# Side-chain swaps in an antibody Fv directed at a bacterial monooxygenase

Target, a bacterial monooxygenase: MTRRVRVLVWHADLGAPEELLETYHQVSRKMAGTAGLLGNELLRSTTEPGTYVLISEWESLAAFRAWDVSDGHLVTVPLRRFRDPRRPGRPFDICEVDAAY

Starting Fv: VH: EVHLVESGGALVKPGGSLKLSCAASGFTSSILAMSWVRQTPDKRLEWVATITYDGKYKYYPDSVKGQFTISRDNAKNTLYLQMSSLKSEDTAMYYCSIDDYYPKRYWGQGTSVTVSS VL: DVLMTQTPLSLPVSLGDQASISCKSSQSLLFSIDGNNVEWYLQKPGQSPKLLVYKVSKRASGVPDRFSGSGSGTDFTLKISRVEAEDLGTYYCFQQLWLILAFGGGTKLEIK

Predicted complex (target, then binder):
């Protein structure tokens, strides 16, 4: 019934990959201990240069929603300038884990 | 405090060209995207262009794609809108705008473009 | 492109009436990452638009509490509990999805 959730956010380094990585670490440390957050990873695309995907995993959609409507989500503001401009309308997806092995 | 001042609006004939400018000042920390928005005489507000901070990515609604070109000169903190093949439908007040996430979106006072025979 | 459909286009009222303005987005705005930053602006004659409400329901500084915003998903509402003369003008809803901006068509609030 209740499924884990993965939130994927595409980022671009904008010519400053070290700054993106540093910003990711600072935000992730502030996110530590967030209710319902199981963890996150920053993935570097091997096929699309300068592209990164931040994947966070949540216990449920309800857990993600509770964090999203609270002021806690403002911790992520420093990463927003790195959202991938090649995806100008919606550089993210919010997915329930439908199957896993 | 962010201040935006548009200029370059004029009366032009159909088919003509015009380049608008927006001088921006008061930036403190993050500079995201800058946009042009127009208000037509019937008071409708329409987005017409967005450019990223580094100037590499430019986006337009289908209605003006191929007709308008947004650009910026970061050394001068100036945003531009090059308009060509102007039609009467392009008559509007043109505003520049910037999203400074932490308190609100900023707007200039606008510059008026009239396309008339 | 994202579309914001605003109704009504004209809203005649008497002073003291409640007023309600609806805005519908062509895309669901369920989360703040979606740009759940629906804003409402008031433009008085001869002036630029002024922010009333941001993040769906938060009033901008100096905005009276008779203004309230609400909504989620695709449907958003601005309510004025008791209309005063200073509230007359044209109201716009607005959203931004990252680099894409969209406005409602406007609602002219005017005296009957």

All structures and binding effects here, however plausible, were computed rather than measured.

## H:Y102S

With H:Y102S, the binder was predicted to rank alongside the starting Fv, which remained the working design. (H: and L: mark heavy- and light-chain residues, numbered sequentially along each chain; target residues have no prefix.) In CDR-H3, H:Tyr102 had packed against helical Leu74, whereas serine made no lasting contact. The ring apparently contributed little.

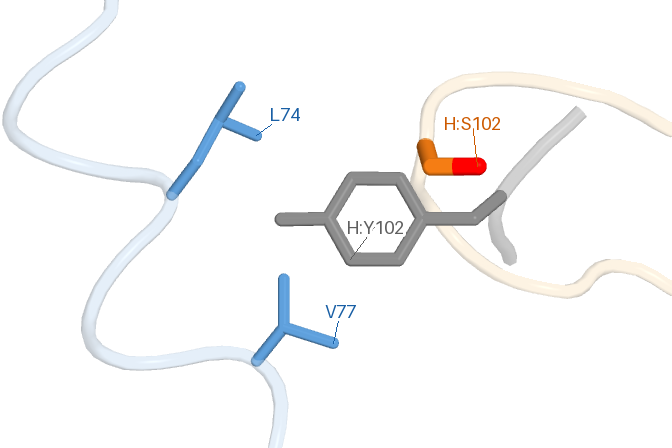
H:Y102S near Leu74 and Val77, with the old side chain gray, the new one orange and target residues blue. Dashes in these pictures mark polar contacts in a single prediction; the text follows the consensus of the predictions, so the two can differ.

## L:S32R and L:I33V

Set against the working design, L:S32R with L:I33V came out worse in predicted binding. In CDR-L1, arginine kept the backbone hydrogen bond to Asp68 but lost serine's other bond to it. Valine, shorter than isoleucine, still met Phe92 but no longer reached Val9. Poorer coverage of these nonpolar strand residues was one possible cause.

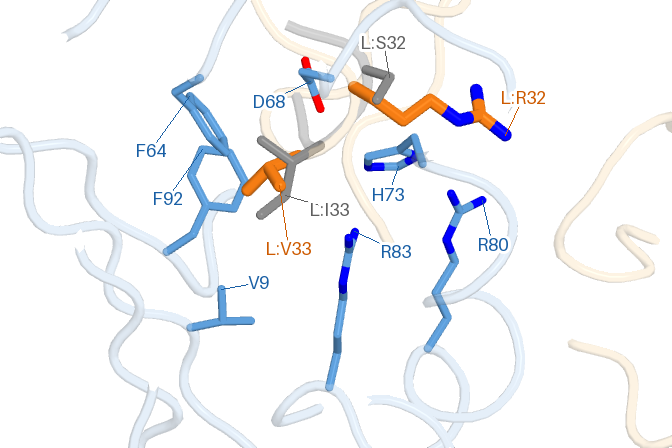
L:S32R and L:I33V among Val9, Asp68, His73 and Phe92.

## H:Y57L and L:F31Y

The computed affinity conferred by H:Y57L and L:F31Y trailed that of the working design. In CDR-H2, leucine held Pro85 but gave up Arg86. L:Phe31 had nestled among Leu61, Phe64, Arg65, Asp68 and Ile94, while tyrosine only grazed Arg65, Arg90, Phe92 and Ile94. Both sites lost packing, so neither swap could be blamed alone.

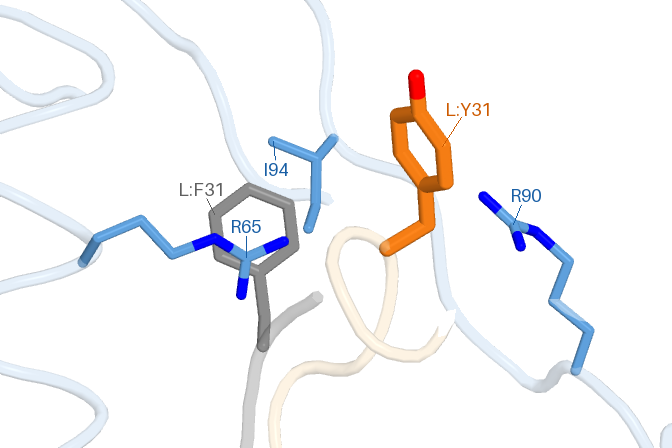
L:F31Y near Arg65, Arg90 and Ile94, with the old binder laid onto the new pose.

## L:S32I

In silico, L:S32I left affinity about unchanged and was not retained. Serine's contacts with Asp68 and His73 gave way to packing on Phe92 and a backbone hydrogen bond to Arg65. The serine hydroxyl thus seemed replaceable, pointing to arginine's charge or bulk, or to L:I33V, as the earlier liability.

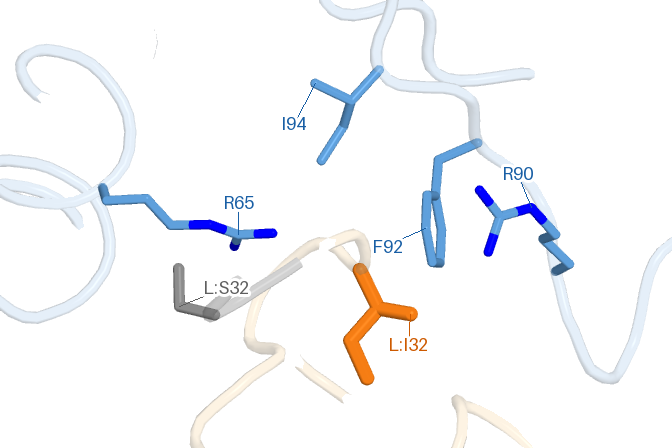
L:S32I near Arg65 and Phe92, with the old binder laid onto the new pose.

## H:Y53F and H:Y101D

It appeared that H:Y53F with H:Y101D left predicted affinity higher, and the pair entered the working design. H:Tyr53 in CDR-H2 had made no stable contact, but phenylalanine, lacking the polar hydroxyl, packed on Leu14. In CDR-H3, aspartate only brushed Val77 and Arg80, where tyrosine had packed. Its charge may have suited this arginine-rich region, although the two effects were not separated.

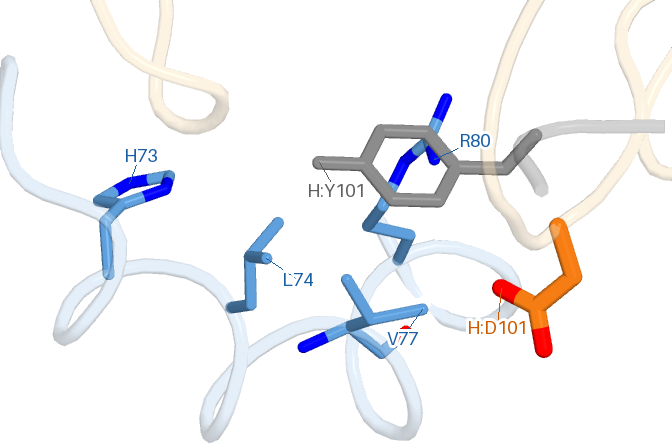
H:Y101D beside Val77 and Arg80.

## H:F53I and L:L99F

For the H:F53I and L:L99F variant, modelled binding deteriorated sharply. Isoleucine lost the ring's contact with Leu14. In CDR-L3, phenylalanine kept the backbone hydrogen bond to Pro88 and the contact with Pro85, but no longer packed on Pro88. A salt bridge from L:Lys58 to Asp71 also vanished. Shape evidently mattered, since both replacements were still hydrophobic.

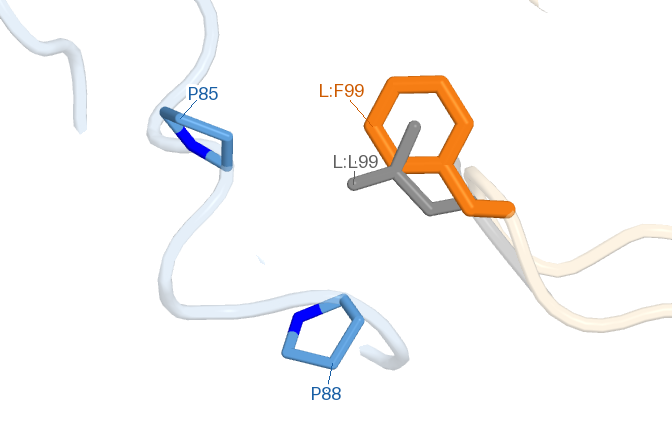
L:L99F beside Pro85 and Pro88.

## H:D100N

With H:D100N, the binder ranked level with the working design in predicted binding, and the swap was set aside. This CDR-H3 aspartate had only skimmed Arg80, and asparagine made no persistent contact. So peripheral a charge seemed dispensable.

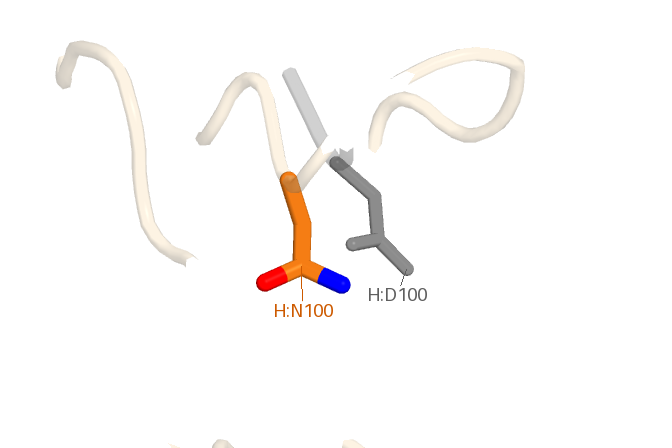
H:D100N, with no target residue close enough to be drawn.

## L:L99I and L:I100V

Compared with the working design, L:L99I with L:I100V was predicted to bind worse. L:Ile99 still packed on Pro88 but lost Pro85 and the backbone hydrogen bond, while L:Val100 let go of Pro88 and Gly89. Neighboring L:Leu97 and L:Trp98 also shed contacts. Branching close to the backbone at L:99, or shortening at L:100, may have spoiled the fit of CDR-L3 against this loop.

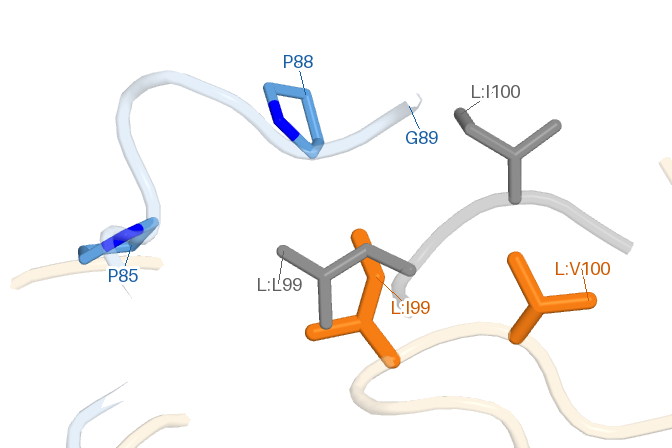
L:L99I and L:I100V along Pro85, Pro88 and Gly89.

## L:D34I and L:N36S

The predicted affinity with L:D34I and L:N36S fell short of the working design's. In CDR-L1, L:Asp34 had by then been forming a salt bridge with Arg83; isoleucine packed on Phe92 instead and displaced contacts shifted around L:Ile33. Serine dropped asparagine's faint contact with Asp68. The missing charge pair was a plausible, though not isolated, cause.

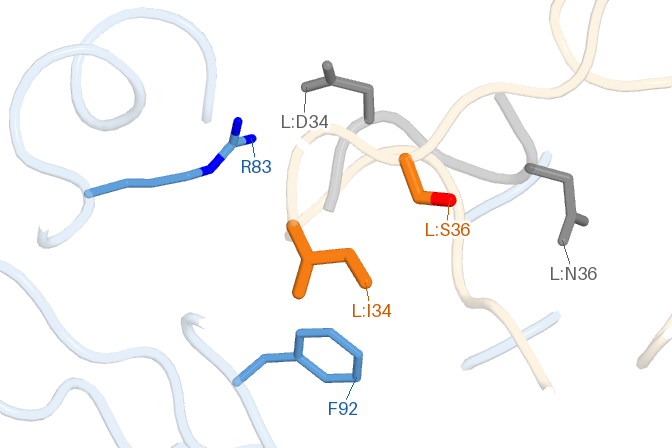
L:D34I and L:N36S near Arg83 and Phe92, with the old binder laid onto the new pose.

## H:T52V and L:F31V

In silico, H:T52V with L:F31V lowered affinity. At H:52 in CDR-H2, threonine and valine alike hardly reached Pro85. The L:Phe31 ring, which in this working design lay on Arg90 and Phe92, gave way to a valine offering only a backbone hydrogen bond to Asp68. Lost aromatic surface seemed the likelier explanation.

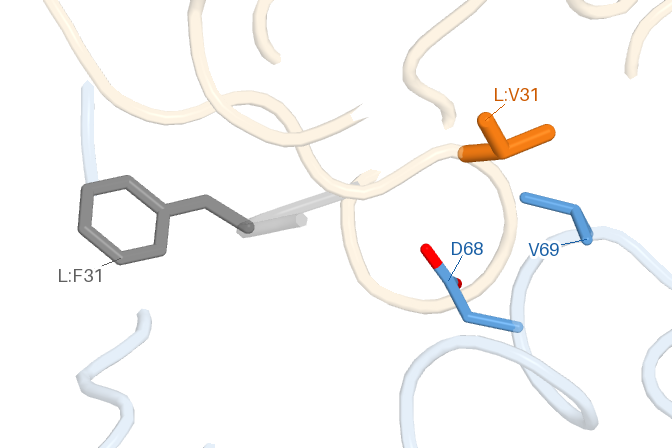
L:F31V near Asp68 and Val69, with the old binder laid onto the new pose.

## H:L32R and H:Y57E

It appeared that H:L32R with H:Y57E left predicted affinity far lower. H:Leu32 in CDR-H1 had packed on Arg80 and Arg81, and H:Tyr57 on Pro85 and Arg86. The variant could not be placed reliably, so its contacts were unknown. Repulsion between arginines and loss of the ring against proline were both conceivable.

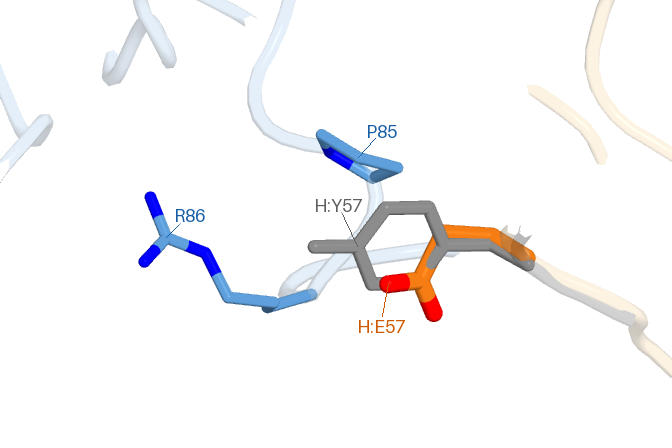
H:Y57E near Pro85 and Arg86, with the variant laid onto the earlier design's pose.

## H:S30N and H:A33S

For the H:S30N and H:A33S variant, modelled binding improved, and both swaps joined the working design. Neither CDR-H1 position held a steady target contact before or after, and L:Ile33 lost its packing on Arg83. The contacts did not explain the gain.

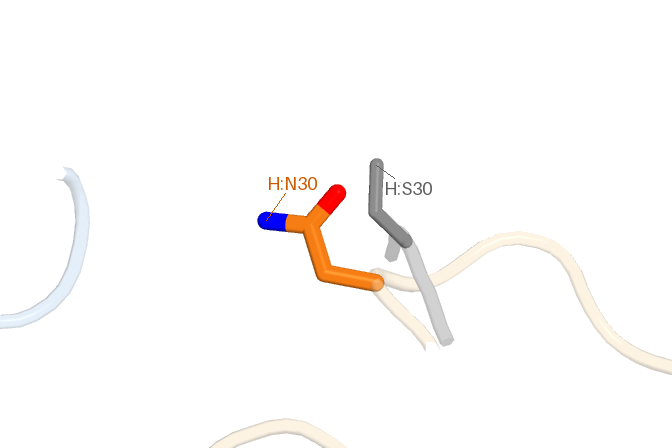
H:S30N, with no target residue near enough to be drawn.

## H:L32F and L:N37T

With H:L32F and L:N37T, the binder was predicted to rank far below the working design. Phenylalanine lost leucine's packing on Arg80 and Arg81, and L:Trp98 lost its hydrogen bond to the Asp84 backbone. L:37 in CDR-L1 stayed out of contact either way. The ring may have fitted poorly against the arginines, though an indirect effect of threonine remained possible.

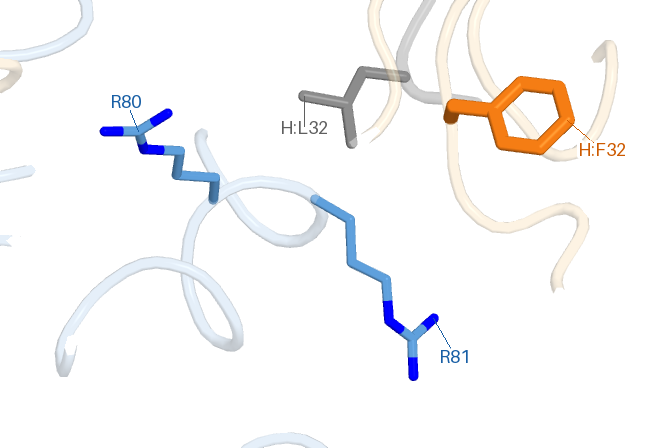
H:L32F beside Arg80 and Arg81.

## H:P103N

Measured against the working design by computation, H:P103N bound better and was adopted. Proline had made no steady contact, and asparagine only grazed Arg80. However, H:Asp101 now packed on Val77 and formed a backbone hydrogen bond with Arg80, while L:Phe31 gained Arg65. Removing proline's backbone constraint probably let CDR-H3 settle against the helix.

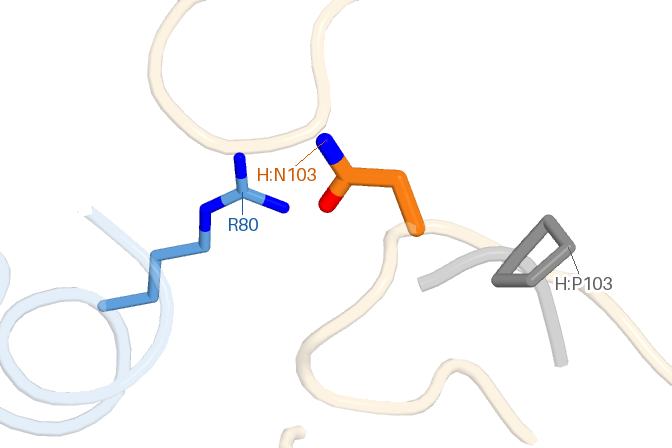
H:P103N near Arg80.

## H:F53Y

The computed affinity conferred by H:F53Y trailed that of the working design. Phenylalanine had packed on Leu14 and Arg81, whereas tyrosine held neither. This lone reversal suggested that the hydroxyl was unwelcome here, and that H:Y53F had contributed to the earlier gain.

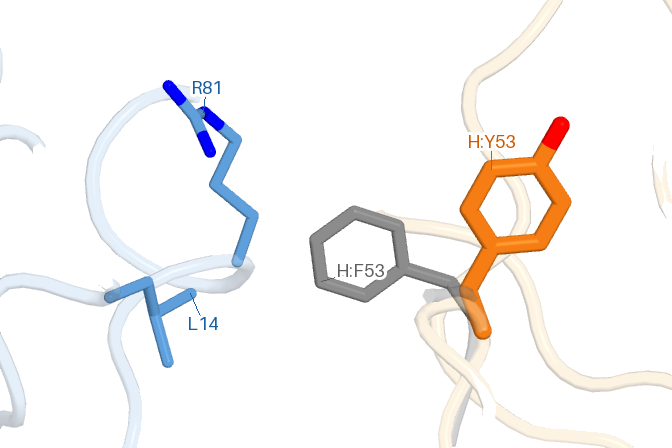
H:F53Y beside Leu14 and Arg81.

## H:N103D and L:I100F

In silico, H:N103D with L:I100F reduced affinity. Aspartate turned a glancing contact with Arg80 into a salt bridge, and phenylalanine packed on Pro88 and Gly89 as isoleucine had. Elsewhere, H:Phe53 lost Arg81 and L:Ile33 lost Ile94. The new bridge may not have repaid those losses or the cost of stripping water from a charge.

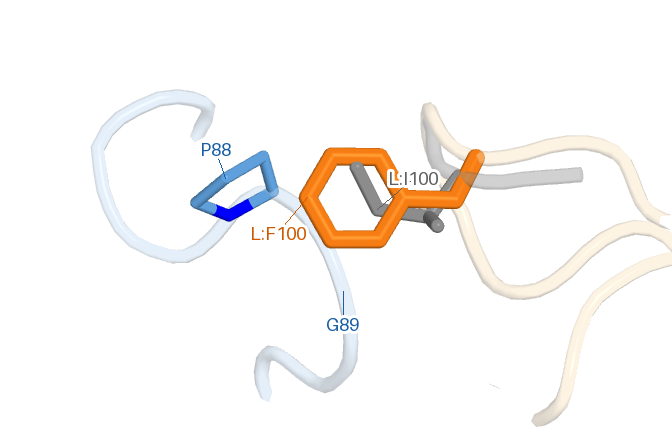
L:I100F against Pro88 and Gly89.

## L:L30Q and L:F31Y

It appeared that L:L30Q with L:F31Y left predicted affinity higher, and both were kept. Glutamine, like leucine, only skimmed Arg65. Tyrosine retained the ring's packing on Leu61 and Arg65 but released Ile94. Nearby, L:Gln27 and the L:Ser28 backbone gained hydrogen bonds to Arg90, and L:Ile33 traded Phe64 and Ile94 for Val9. A reseated CDR-L1 may have been responsible. Since L:F31Y had fared worse alongside H:Y57L in the starting Fv, its effect could not be separated from its context.

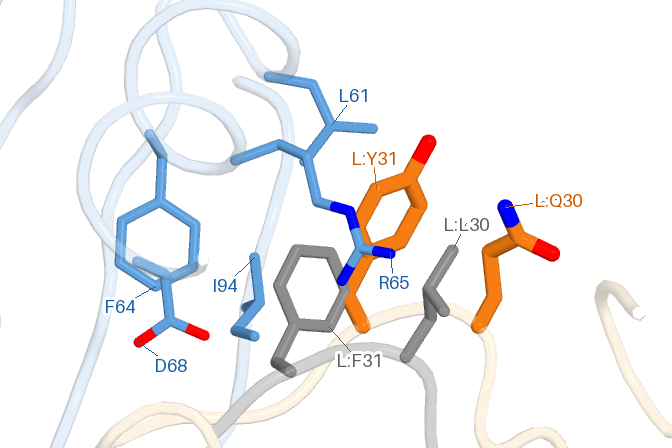
L:L30Q and L:F31Y near Leu61, Arg65 and Ile94.

## The resulting design

This last variant was the best overall, with a confidently modelled interface and far better predicted binding than the start. It carried H:S30N, H:A33S, H:Y53F, H:Y101D, H:P103N, L:L30Q and L:F31Y.

Final Fv: VH: EVHLVESGGALVKPGGSLKLSCAASGFTSNILSMSWVRQTPDKRLEWVATITFDGKYKYYPDSVKGQFTISRDNAKNTLYLQMSSLKSEDTAMYYCSIDDDYNKRYWGQGTSVTVSS VL: DVLMTQTPLSLPVSLGDQASISCKSSQSLQYSIDGNNVEWYLQKPGQSPKLLVYKVSKRASGVPDRFSGSGSGTDFTLKISRVEAEDLGTYYCFQQLWLILAFGGGTKLEIK

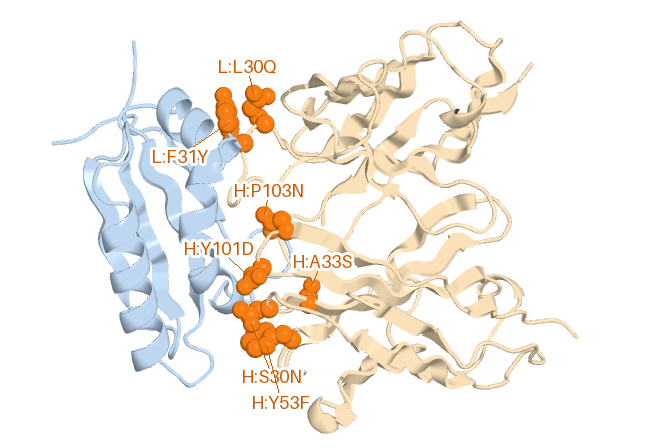
The final complex, with the target pale blue, the binder pale orange and side chains differing from the start as orange spheres.

## What this target wants from a binder

The predictions favored closely fitted nonpolar side chains: leucine at H:32 against Arg80 and Arg81, phenylalanine at H:53 against Leu14, an aromatic ring at L:31 against Leu61 and Arg65, and isoleucine at L:33 over Val9 and Phe92. The target's proline-rich loop was held by H:Tyr57, H:Tyr59, L:Trp98, L:Leu99 and L:Ile100, through packing and hydrogen bonds to its backbone.

Among polar groups, they favored aspartate at L:34, paired with Arg80 and Arg83, and asparagine over proline at H:103, which seemed to help H:Asp101 reach the helix. H:100, H:102 and L:32 each tolerated a swap.

They disfavored a hydroxyl on the H:53 ring, valine at L:31 or L:33, and reshaping at H:32, H:57, L:99 or L:100, although most of that evidence came from paired swaps. Despite the target's many arginines, an added salt bridge did not ensure better predicted binding.